Mutating a minibinder against a bacterial YkgJ family cysteine cluster protein

The site on this bacterial YkgJ family cysteine cluster protein mixes hydrophobic side chains with charged ones, mostly lysine and arginine, and with loops whose backbone offers hydrogen bonds. A binder has to cover the nonpolar surface while leaving the polar groups around it either paired or in contact with water.

Target sequence: MKELKSTDIFECTMCGKCCQGYGGTYVTETDIQAIAEFIGKSPETVRAEYCQLSGGKPVLAQGEDGKCVFFTNKCSIHPVKPKMCRKWPFLEAVIKDEKNWERMASCCPGCKTDVPIEHVKAVIQALLNGEIKDEG

Starting design, a helical minibinder of 71 residues: GSMTIDDLMKYFADNPGEMKELIGEAHDVRNEKERRKLEKKLIKKYNMSEKEARKTVEFFTDMARDIFGDN

Predicted complex (target, then binder):
Amino acid sequence: MKELKSTDIFECTMCGKCCQGYGGTYVTETDIQAIAEFIGKSPETVRAEYCQLSGGKPVLAQGEDGKCVFFTNKCSIHPVKPKMCRKWPFLEAVIKDEKNWERMASCCPGCKTDVPIEHVKAVIQALLNGEIKDEG
Amino acid sequence: GSMTIDDLMKYFADNPGEMKELIGEAHDVRNEKERRKLEKKLIKKYNMSEKEARKTVEFFTDMARDIFGDN
């Protein structure tokens, strides 16, 4: 392998920006089950105590500060972070239009902009193909 | 001047909840009528041109598909 790693292009800085706001972090049923196993609770408990609804869709609950219930100084569930958090920023949209990398980087400090765009696209393609795993 | 998609992404850096909400709304788009409704919302809410709103909806619908994987 040519040393393609997800950390070549992205590392979460734990800045907390993506963990805040009314929209919340969307979760799938698979996400809920993975979180439940990780924190030692039932999926029903996770849904009832750690989730809420946003526009009829389940999202991770937020505290009074507007941040995800699992975020204090860092994400306490980072190894099982929801699909929304895992897919960001490794999106097929970047392959379709490489300007999208710069757009995402303008709102997420974890996106590395000192890396050639061709390397960014190669890493994303390898992740989409299942050839490498997300490490960050 | 009107807001471009690049301007909106910079705005979202300080308003991440609005970005997440737009991702959810884009996920709900099932047809051209709903797509145009979302475009019109962006034009009014963020003072975007029709061209820039179309680009924005395209980006966010692609993003929602990547994230949720629904077909």

All structures and outcomes here are computed predictions, untested by experiment. The binder meets the target with helices 1, 2 and 4. Each round makes one mutation in the working design, meaning the best binder so far, and compares the variant with it.

Round 1. Given F59M, binding is expected to be about unchanged, and the starting design stays. On helix 4, binder F59 lies against target A93 and N100. Methionine keeps N100 and trades A93 for R103, while binder M63 loses contact with target W88. A flexible nonpolar chain seems an adequate substitute for the ring.

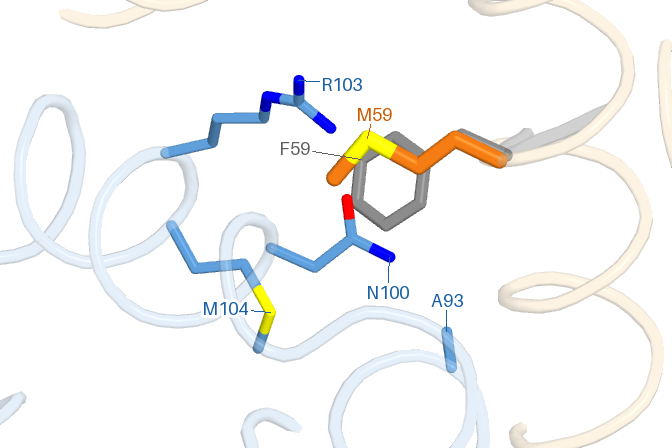
F59M, with the old side chain in gray, the new one in orange, and target A93, N100, R103 and M104 in blue. Here and below, any dashes link polar atoms that lie close in one sampled model; the description keeps to bonds found in a majority of the models.

Round 2. The binder bearing F59Y is predicted to stick less well than the working design and is dropped. It cannot be placed reliably on the target, so its contacts are unknown. Tyrosine adds only a hydroxyl, which may lack room or a partner where phenylalanine meets target A93 and N100.

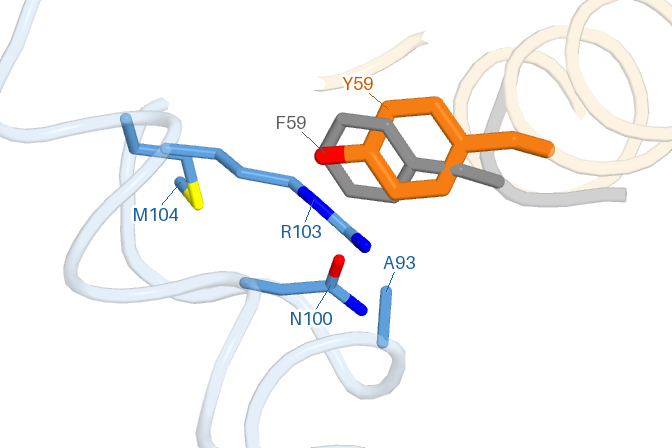
F59Y beside target A93, N100, R103 and M104.

Round 3. Of the working design and the K10R variant, neither is the better predicted binder, so lysine stays. Both side chains only graze target S106 from helix 1. The swap preserves length and charge fairly well at a position on the edge of the interface.

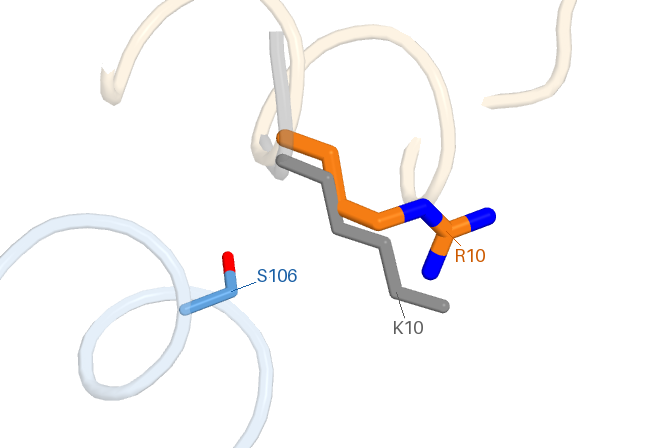
K10R near target S106.

Round 4. Once F68Q is made, the binder is expected to grip about as tightly as before, and the mutation is not kept. Phenylalanine on helix 4 rests against target Y26, whereas glutamine hardly reaches it. This suggests that pairing the two aromatic rings brings little net benefit.

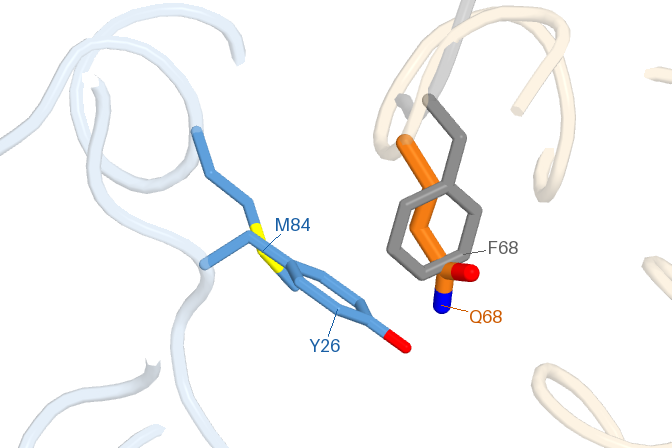
F68Q with target Y26 and M84, the old binder laid onto the new pose.

Round 5. With M9Q, predicted binding is diminished, and methionine stays. Binder M9, on helix 1, lies against target R103; the variant has no dependable bound structure to compare. Glutamine is similar in length but ends in an amide that is costly to take out of water, so the position probably needs a nonpolar chain.

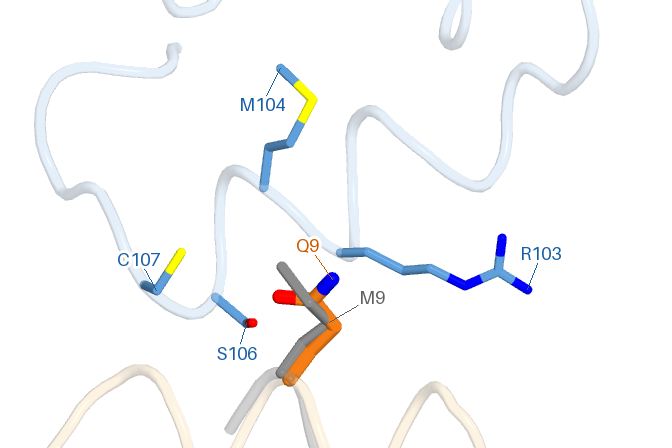
M9Q among target R103, M104, S106 and C107.

Round 6. The binder carrying I67M is predicted to stick better and becomes the working design. Isoleucine on helix 4 touches target M84, and its backbone hydrogen-bonds to target K83. Methionine keeps M84 and also reaches target W88, while the backbone of binder G69 takes over the bond to K83. The longer, unbranched chain probably covers more of this hydrophobic patch.

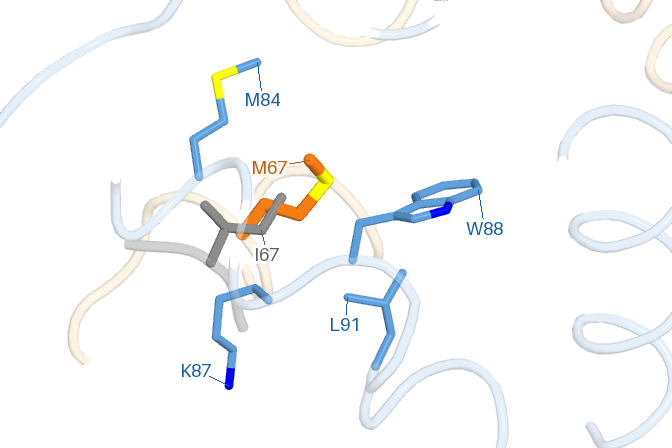
I67M with target M84, K87, W88 and L91.

Round 7. Between the working design and the K55E variant, the prediction favors neither, so lysine remains. On helix 4, glutamate replaces a positive charge near target R103 with a salt bridge. Binder M67 also gains target L91, and binder G69 loses its bond to target K83. The new ion pair may do little more than repay the cost of displacing water.

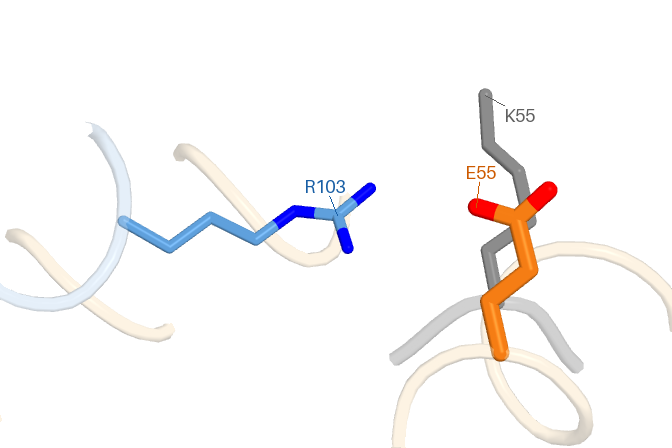
K55E next to target R103.

Round 8. Once M9W is made, the modelled grip is looser, and the mutation is rejected. Where methionine contacts target R103, tryptophan also meets W88, M104 and C107. Elsewhere, however, binder I5 leaves target R103, binder M19 leaves target C107, and binder D66 loses its hydrogen bond to the backbone of target A93. The bulky ring appears to make its contacts at the expense of the surrounding fit.

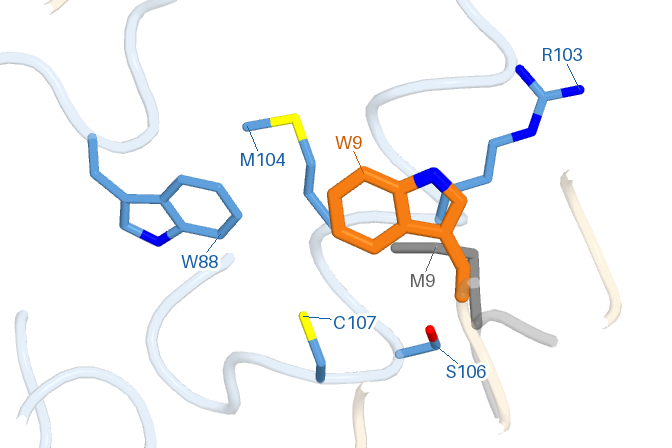
M9W among target W88, R103, M104, S106 and C107.

Round 9. Given F59D, binding is expected to be greatly diminished, and phenylalanine stays. In the working design the ring contacts target A93, N100 and M104, while the variant yields no trustworthy placement. Aspartate probably both removes nonpolar packing and puts a charge where water is scarce, consistent with methionine being tolerated here and tyrosine not.

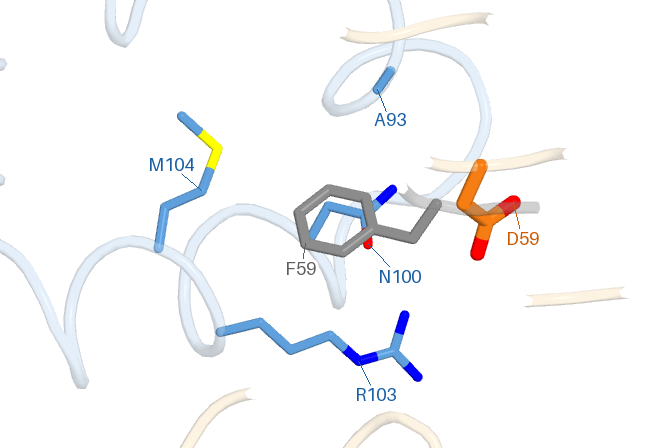
F59D with target A93, N100, R103 and M104.

Round 10. The binder bearing I5M is predicted to hold the target less well and is set aside. Either residue lies against target R103 from helix 1, but in the variant binder D66 loses its packing against target E92 and its bond to the backbone of target A93. Isoleucine's compact, branched shape may help seat the binder as a whole.

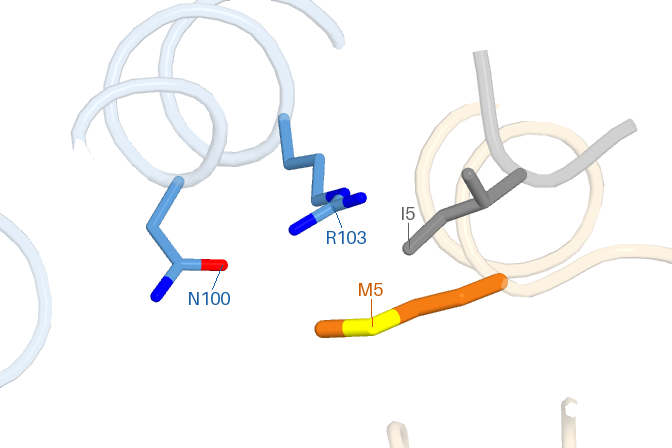
I5M beside target N100 and R103.

Round 11. Of the working design and the K10M variant, the better predicted binder is the working design, which stays. Methionine, like lysine, just brushes target S106, and the backbone bond from binder G69 to target K83 disappears. These contacts do not readily explain the result. Since arginine is tolerated, a charged or polar residue may suit this peripheral position.

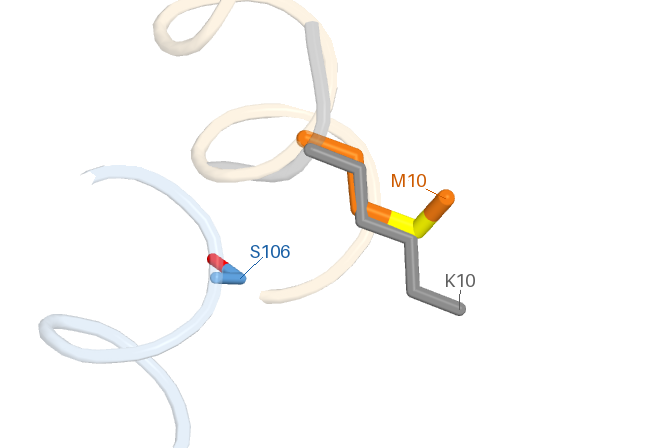
K10M near target S106.

Round 12. With D70N made, the computed grip is about as tight as before, and aspartate is retained. Neither residue makes lasting contact with the target from this binder loop. Binder K20 gains a hydrogen bond to target T25 while binder G69 loses its bond to target K83, changes that may offset each other or simply matter little.

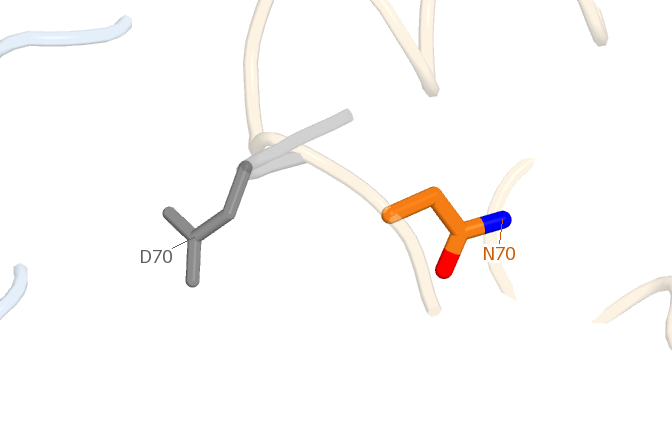
D70N, with the old binder laid onto the new pose and no target residue close enough to draw.

Round 13. Given F68L, binding is expected to improve, and the mutation joins I67M in the working design. Leucine contacts target Y26 and M84, as phenylalanine does by this stage. Elsewhere, binder K20 gains contact with target M84 and a bond to the backbone of target Q20, binder M67 gains target L91, and binder G69 loses target K83. The smaller side chain may let its neighbors settle while preserving the nonpolar packing that glutamine gives up.

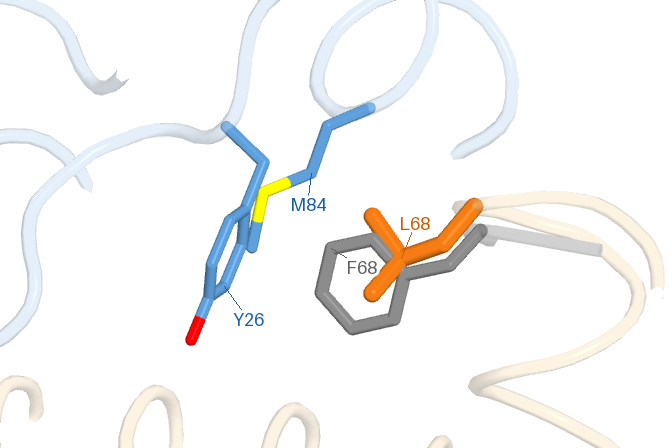
F68L with target Y26 and M84.

Round 14. The binder carrying A13K is predicted to stick about as well as the working design, so alanine stays. On helix 1, alanine touches target C107 and its backbone hydrogen-bonds to target K17. Lysine keeps the C107 contact without that bond. Its flexible chain can presumably turn toward solvent.

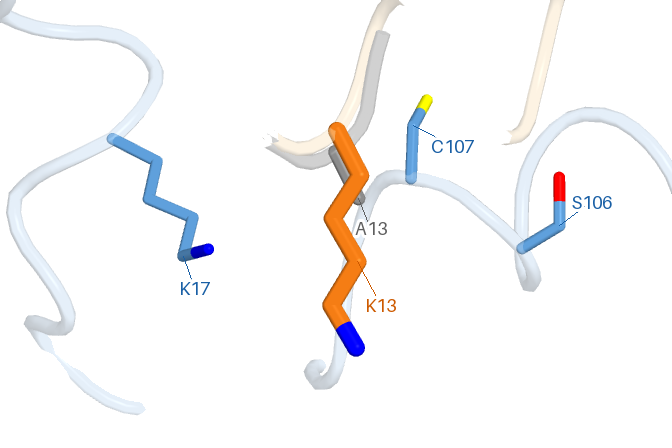
A13K among target K17, S106 and C107.

Round 15. Between the working design and the D62G variant, predicted binding favors the working design, and aspartate is kept. Binder D62 forms a salt bridge with target K96, whereas glycine has no persistent partner. Losing the ion pair is a likely cause, though glycine may also destabilize helix 4, and this round cannot separate the two.

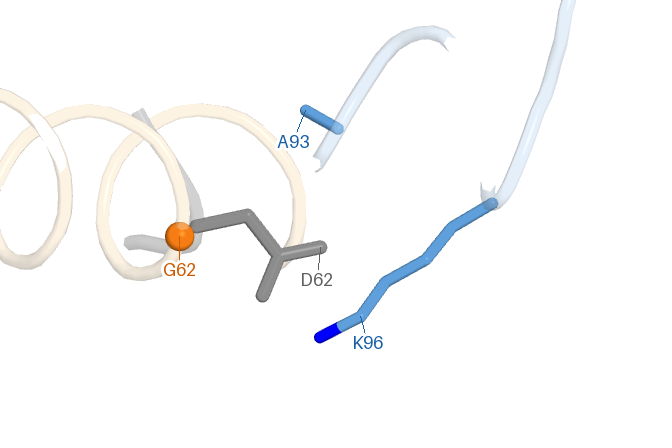
D62G near target A93 and K96.

Round 16. Once K20R is made, the expected grip is much the same, and lysine remains. From helix 2, binder K20 hydrogen-bonds to the backbone of target C18 and Q20 and lies against target G24 and M84. Arginine keeps those bonds and the M84 contact, and bonds to the G24 backbone too. Either long, positive donor seems able to satisfy these carbonyls.

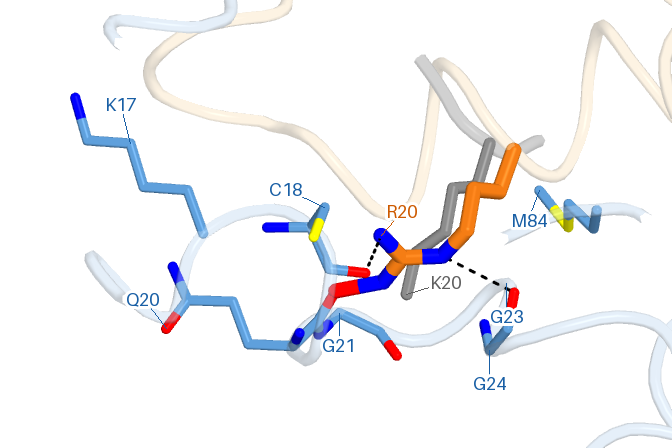
K20R with target K17, C18, Q20, G21, G23, G24 and M84.

Round 17. With A13T, computed binding is diminished, and the variant is discarded. Threonine keeps target C107 and bonds to the backbone of target S106, but the backbone bond to target K17 gives way to simple packing. Lysine loses that bond without a predicted penalty, so a likelier cause is threonine's branching next to the backbone, which can crowd a close contact and suits helices poorly.

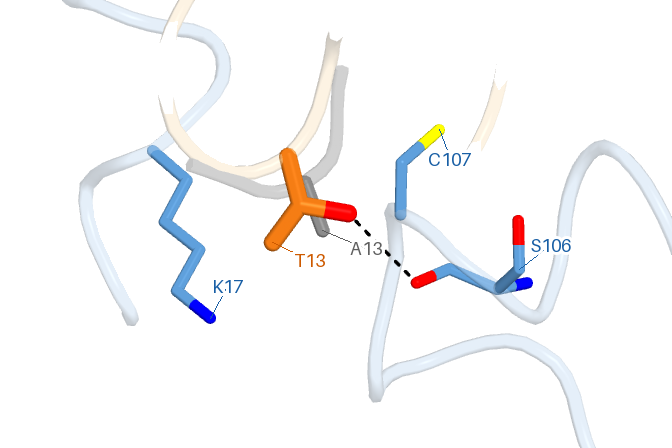
A13T among target K17, S106 and C107.

Round 18. The binder bearing I5R is predicted to stick far worse than the working design and is dropped. Isoleucine's packing against target R103 is replaced by a positive charge close to that same arginine. Repulsion on top of lost packing probably explains why this costs more than methionine does.

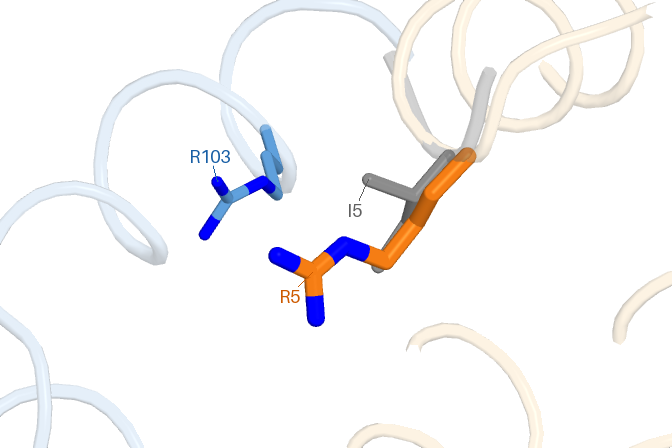
I5R next to target R103.

Round 19. Of the working design and the D66Q variant, the better predicted binder is the variant, which is adopted. On helix 4, aspartate bonds to the backbone of target E92 and A93 but sits near E92's negative charge. Glutamine bonds to the backbone of target F90 and E92 and still touches target L91, although binder L68 loses target M84. A neutral amide, able to donate as well as accept hydrogen bonds, probably serves this backbone without the repulsion.

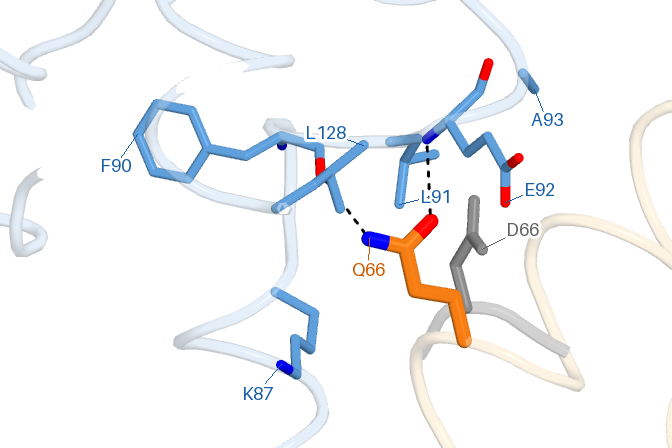
D66Q with target K87, F90, L91, E92, A93 and L128.

The best design overall is I67M/F68L/D66Q, predicted to bind far better than the start. All three mutations lie together on helix 4.

Final sequence: GSMTIDDLMKYFADNPGEMKELIGEAHDVRNEKERRKLEKKLIKKYNMSEKEARKTVEFFTDMARQMLGDN

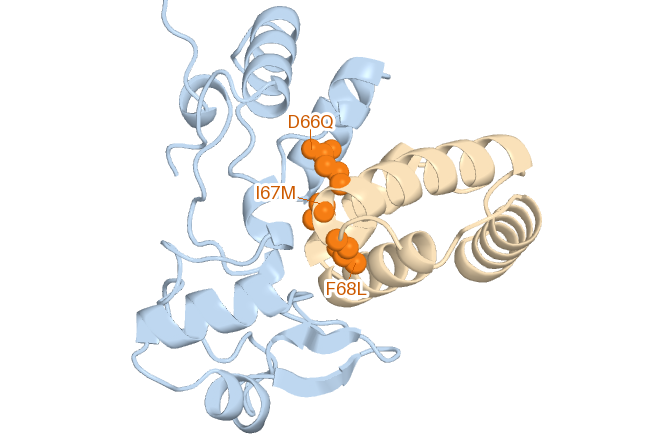
The final complex, with the target in pale blue, the binder in pale orange, and side chains that differ from the start as orange spheres.

The predictions favor a binder that covers the target's nonpolar surface with well-fitted hydrophobic side chains. On helix 4 that means methionine at 67 across target M84, K87, W88 and L91, leucine at 68 against target Y26, and phenylalanine or methionine at 59 near target N100. Binder M19 and M63 also contact target W88, but neither is varied here. On helix 1, isoleucine at 5 and methionine at 9 are preferred against target R103, showing that an arginine can serve as a packing surface.

Among the binder's polar positions, the predictions favor a neutral amide at 66 for the backbone of target F90 and E92, lysine or arginine at 20 for the backbone of target C18 and Q20, and aspartate over glycine at 62, opposite target K96. Extra polar contacts, as with K55E or K20R, need not improve predicted binding.

The predictions weigh most heavily against charge at packing positions, namely arginine at binder position 5 and aspartate at 59. They also disfavor tyrosine at 59, glutamine or bulky tryptophan at 9, branched threonine at 13, and methionine at 5 or 10.